# Side-chain changes in a minibinder against a Vibrio N-acetyltransferase family protein

Target sequence: MEIRAGKLDDVAAITDIFNYYIEHTNARFEEHVFTQENRRHWFSQFSCNSKHQLFVATDNSELLGFACSQPYRDISAFEETTEVTVYLVSAARGRGVGSKLYSQLLSSISNYGVHRVLSGIALPNDASVALHKRFGFREIGVFNEYAKKNGQYISSVWLEKSLN

Starting binder sequence: GRLSREERLKKFRKEVEELIEYAKKNPKMTLEDVKEELKRLVDKYFGGKFPKYRIKNILRSLIESGMEREEAIERLGYAMIYIIKRELRRRR

The predicted pose of the binder on its target:
């Protein structure tokens, strides 16, 4: 298994991962799947040597998952705050892939003036919460039933990590 | 009146995609030239100021990473489309 910076050629597989979560889980709140074109434009915001990076995990050329850091908001007051996320294919769960992705991502962005890192996790998702806590994130709170998808109310827990 | 936000975004996106293809075929066009053309297109369709620090930082990173020219052109253009689209949604 290899962890590397994402490339444009990864966008098709990344889009498939997003769309699995959109169609089959509550981890994403979109009503409609993404096109590859949409995710290609989204992907192009990431770059090495910046606060906003994307890493992929691969095994035998198969993409197992990705993790990325994005602006929390495009307002200058939040320039030093990022939001991170990680998504895995089902076959990659329980193999330490999320930990390897977050290890690389958090280590890499720490060099670029990131002060705080945030993550919102749709509940239930014990595995993701445990992963974030292993990386030093602390629970800030739960937004109770603040989203509605497919007739169901969904809560998210929000966590924060300091990077300095 | 004038074109709707959606119509302007569609035309902007088309012109950015044309710029990408043109720049890939014209090796004398530098990444700085591409950035300046993207800025001109933003002004043409949206006027005013957009978050320039994102595009400037992205260009700097593409250059520092030694990314192949064709991919760098694509990344810069696609990132601009994404940033404008995100900014238009926030202004609703």

The site on this N-acetyltransferase family protein comprised a helical face spanning E37 to Q45, the nearby L8, and a strand and loop running from Q70 to E79. The 92-residue binder met it mainly through helices 3 and 4, with helix 1 reaching target E37 and H41. All structures, and every gain, loss or tie described here, were computed rather than measured.

## 1. E74V + Y78R

With E74V + Y78R, the binder was predicted to bind far worse than the starting design, which remained the current lead. In helix 4, binder Y78 had rested against target R40 and H41, while E74 only grazed target L8. The variant could not be placed reliably. Arginine beside R40 may have introduced repulsion, although the two changes were not separated.

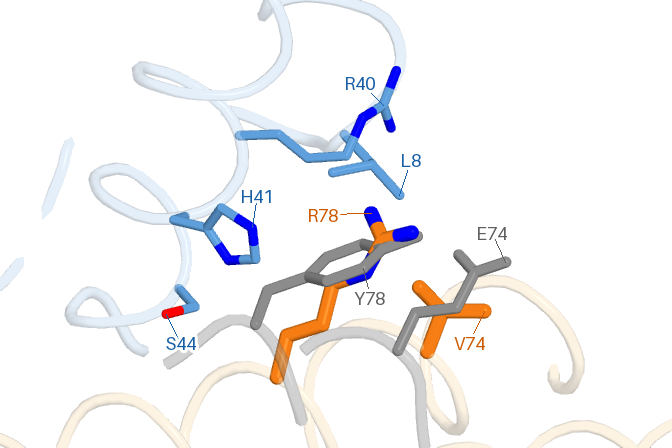
Y78R and E74V near target L8, R40, H41 and S44, with old side chains gray, new ones orange and target residues blue. Only one of the repeated predictions is pictured each time, with dashes for its possible hydrogen bonds; the description keeps to bonds found in a majority of the models.

## 2. Y78W

Y78W was expected to give a far stronger binder and became the current lead. Tryptophan preserved the contacts with target R40 and H41 and also reached L8. Its larger ring probably buried more of this patch, where leucine, histidine and the flat end of arginine all suit an aromatic partner.

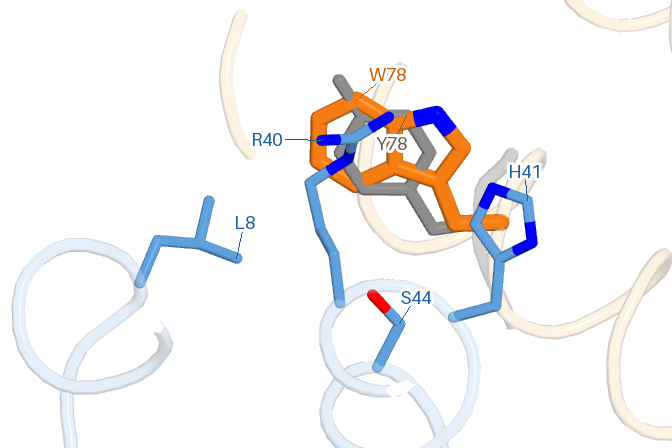
Y78W beside target L8, R40, H41 and S44.

## 3. E17Y + Y53F

The E17Y + Y53F design was predicted to bind better, and both changes were carried forward. In helix 1, binder E17 had placed a negative charge near target E37; tyrosine instead hydrogen-bonded to E37 and H41 and lay against the histidine. In helix 3, binder Y53 had only skimmed the target loop, whereas F53 settled against D74, I75, S76 and E79. Binder P51 also gained contact with D74, while R90 approached the like-charged target R73. Relieved repulsion and closer packing could each have contributed.

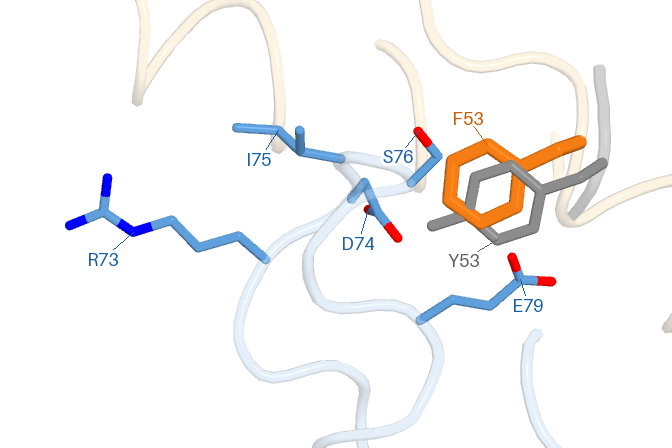
Y53F beside target R73, D74, I75, S76 and E79.

## 4. F53R + R75Y + Y82T + I83K

Predicted binding was far worse after F53R + R75Y + Y82T + I83K, and no dependable complex emerged. Besides removing the F53 ring, this design replaced binder R75, which had contacted target F43 and S44 and hydrogen-bonded to the F46 backbone. Binder Y82 had covered target H41, W42 and Q45 and hydrogen-bonded to Q70, a span threonine could hardly match. Binder I83 had been marginal. No single loss could be blamed.

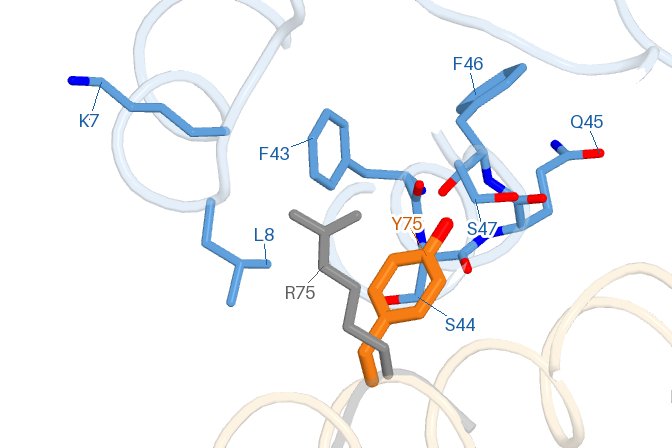
R75Y overlaid on the earlier pose, near target F43, S44 and F46.

## 5. R86Q

R86Q yielded what was expected to be a weaker binder. In helix 4, R86 had formed a salt bridge with target D74 and hydrogen bonds to the backbone of P71 and Y72. The shorter, neutral glutamine held no lasting contact, suggesting that this position needed reach, positive charge or both.

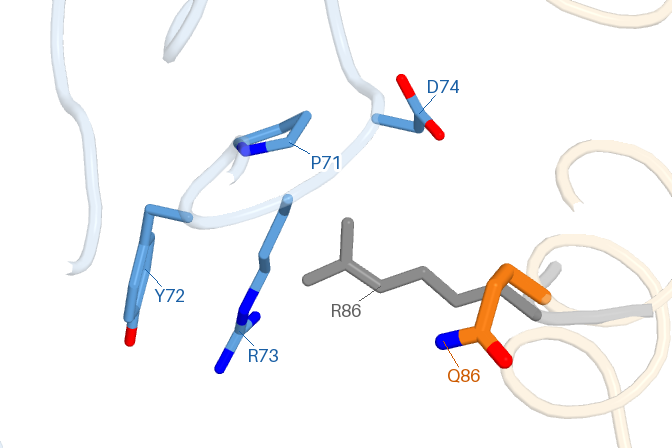
R86Q beside target P71, Y72, R73 and D74.

## 6. F53L + S65V + I81T + R90K

The combination F53L + S65V + I81T + R90K was predicted to bind far worse, with its placement unresolved. Binder F53 had lined the target loop, I81 had touched target H41, R90 had lain against target R73, and S65 had lacked a stable partner. Reduced nonpolar surface at positions 53 and 81 was a plausible cause.

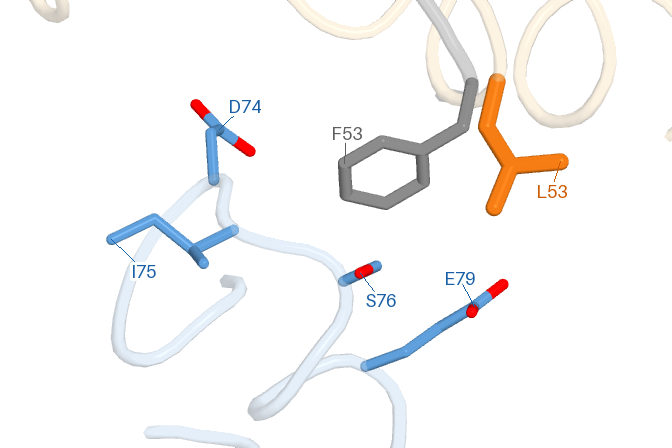
F53L superimposed on the earlier pose, near target D74, I75, S76 and E79.

## 7. E6N + M80Y

E6N + M80Y was expected to make a far weaker binder. Neither position, in helices 1 and 4 respectively, engaged the target steadily before or after. Binder R54 lost a hydrogen bond to the target Q45 backbone, but the contacts did not explain so large a decline.

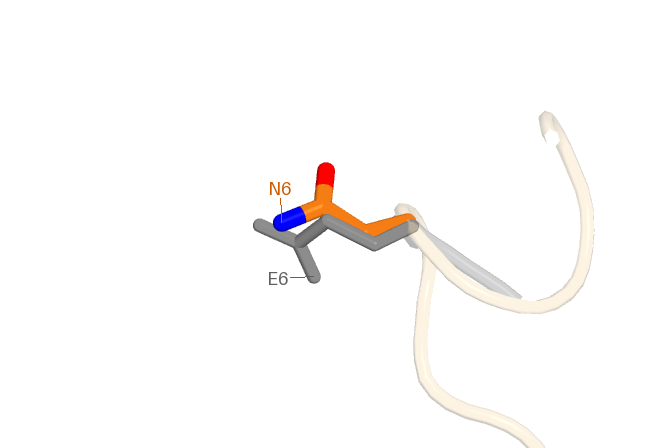
E6N, with no target residue close enough to be drawn.

## 8. R13V + F53Y + E71Q + R86Q

Carrying R13V + F53Y + E71Q + R86Q, the binder was predicted to bind worse. Valine forfeited the salt bridge from binder position 13 to target E37, and Q71 retained only a glancing contact with target L8. Binder Y53 hydrogen-bonded to target D74 and touched E79 but no longer lay against I75 or S76. Q86 again lost its partners; since that change was unfavorable alone, the others' contributions remained uncertain.

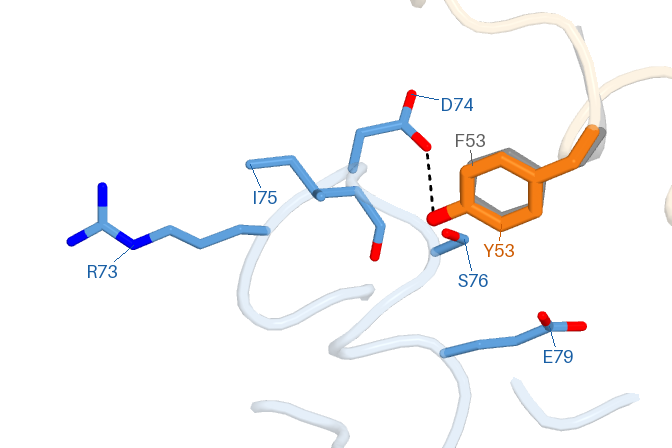
F53Y beside target R73, D74, I75, S76 and E79.

## 9. F53Q + R54K + N57Q + L62R

F53Q + R54K + N57Q + L62R, all in helix 3, led to far worse predicted binding and no credible pose. Binder R54 had linked both parts of the site, hydrogen-bonding to target Q45, contacting P71 and pairing with D74. Lysine kept the charge but perhaps could not reproduce that network, and the F53 ring was lost simultaneously. Binder N57 and L62 had made little or no contact.

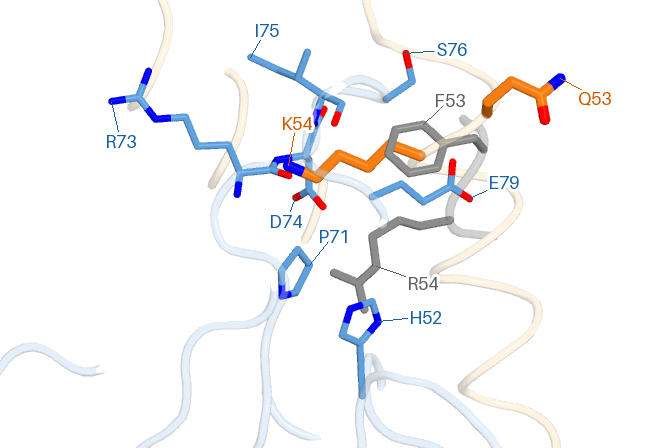
R54K and F53Q overlaid on the earlier pose, near target P71, D74, I75 and E79.

## 10. R13N + L62N + W78E + Y82L

A far weaker binder was expected from R13N + L62N + W78E + Y82L, which could not be positioned with confidence. It removed the two helix 4 rings flanking target H41 and the charge paired with target E37; binder L62 had no steady partner. Lost aromatic coverage probably mattered, though it was not isolated.

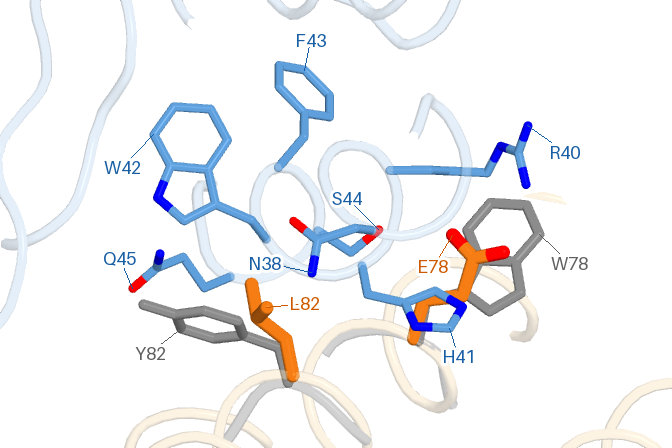
W78E and Y82L superimposed on the earlier pose, near target R40, H41, W42 and Q45.

## 11. S61Y + I81T

The S61Y + I81T design was predicted to bind far worse, and its orientation was uncertain. Binder S61, in helix 3, had hydrogen-bonded to the target N49 backbone, where tyrosine may have been too bulky. Alternatively, threonine may have covered target H41 less well than I81; both designs containing I81T fared poorly.

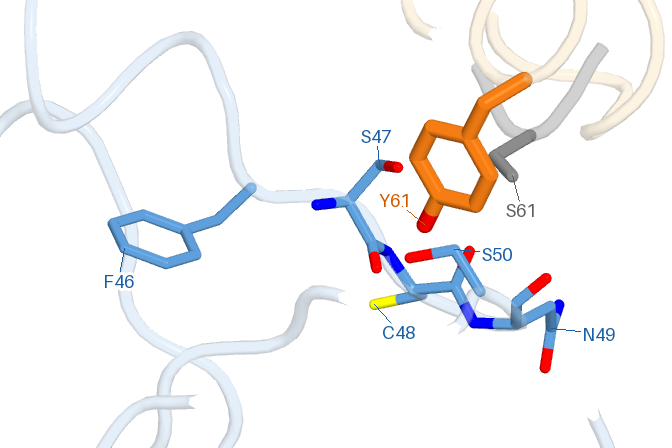
S61Y overlaid on the earlier pose, near target S47, C48 and N49.

## 12. R13K + A79D

R13K + A79D was expected to be a far weaker binder and gave no reliable complex. Lysine preserved the charge that binder R13 had offered target E37. In helix 4, however, A79 had sat directly against target S44, so a larger, charged aspartate was the likelier source of trouble.

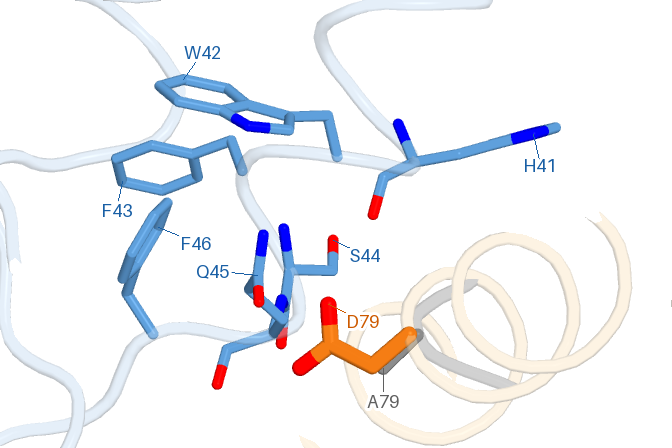
A79D superimposed on the earlier pose, near target H41, S44 and Q45.

## 13. I58N + L62F + E71V + R75E

After I58N + L62F + E71V + R75E, predicted binding was far worse and the arrangement unresolved. Binder I58 had contacted target Q45, E71 had contacted target L8, and L62 had no persistent partner. Unlike binder R75, glutamate could not donate a hydrogen bond to the target F46 backbone, one of several possible causes.

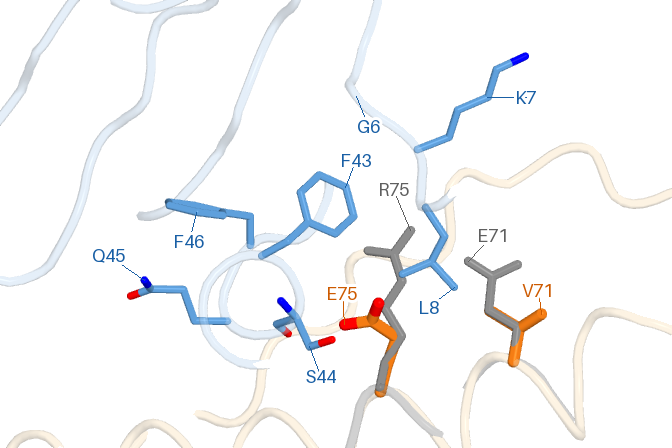
R75E and E71V overlaid on the earlier pose, near target L8, F43, S44 and F46.

## 14. R5D

R5D was predicted to bind about as well as the current lead and was not retained. Neither residue at this helix 1 position engaged the target, which probably explained the tolerance of charge reversal. Binder F53 lost contact with target S76 and E79 without evident cost.

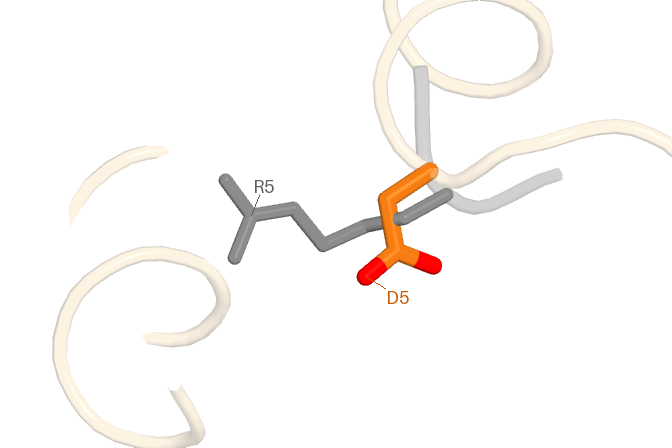
R5D, with no target residue near enough to be shown.

## 15. E71G

With E71G, the design was expected to be a weaker binder. Binder E71 had leaned on target L8, presumably through its methylene groups, and glycine left no such contact. It may also have loosened helix 4.

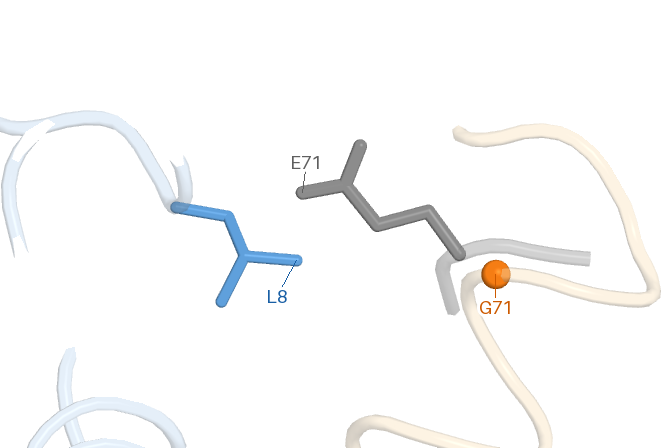
E71G beside target L8.

## 16. R13K + K35L + S61G + R86K

R13K + K35L + S61G + R86K was predicted to bind better and became the current lead. Binder K13 and K86 maintained the salt bridges to target E37 and D74, although K86 lacked arginine's backbone hydrogen bonds. Binder G61 gave up its bond to target N49 and merely brushed S47 and C48, while L35, in helix 2, stayed off the interface. Binder N57 gained a hydrogen bond to target E79. The improvement could not be assigned to one change, but lysine's acceptability at position 13 further implicated A79D in design 12.

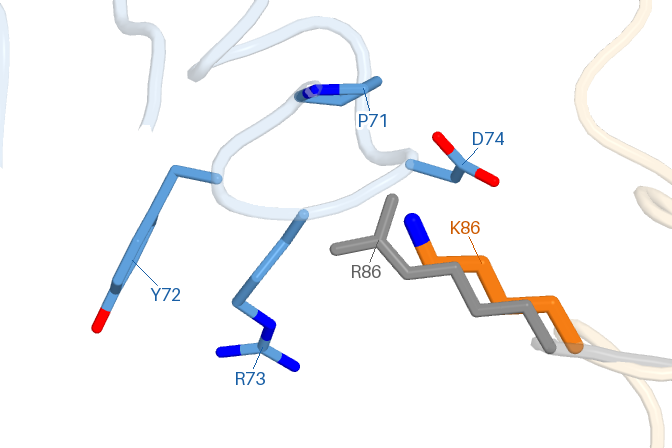
R86K beside target P71, Y72, R73 and D74.

## The resulting binder

Design 16 was the best overall, with a confidently modelled interface, and was predicted to bind far better than the start. It carried R13K + E17Y + K35L + Y53F + S61G + Y78W + R86K.

Final binder sequence: GRLSREERLKKFKKEVYELIEYAKKNPKMTLEDVLEELKRLVDKYFGGKFPKFRIKNILRGLIESGMEREEAIERLGWAMIYIIKKELRRRR

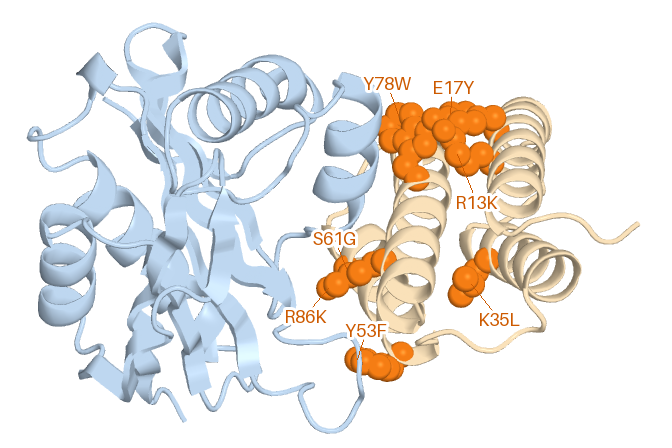
The final complex, with the target pale blue, the binder pale orange and side chains differing from the start shown as orange spheres.

The predictions favored aromatic coverage of the target's helical face, most clearly tryptophan at binder position 78 against L8, R40 and H41. Binder Y17, I81 and Y82 also surrounded H41, and F53 met the D74 to E79 loop. Target E37 and D74 suited positive partners at binder positions 13 and 86, where lysine served as well as arginine in forming salt bridges. Binder R54, I58 and R75 held the region from F43 to F46, while position 71 benefited from a side chain reaching L8.

The predictions argued against glutamine at binder position 86 and glycine at 71. Less directly, because the changes came in groups, they discouraged removing the interface rings, placing an acid at 17 near target E37, or introducing bulk or charge at the small positions 61 and 79.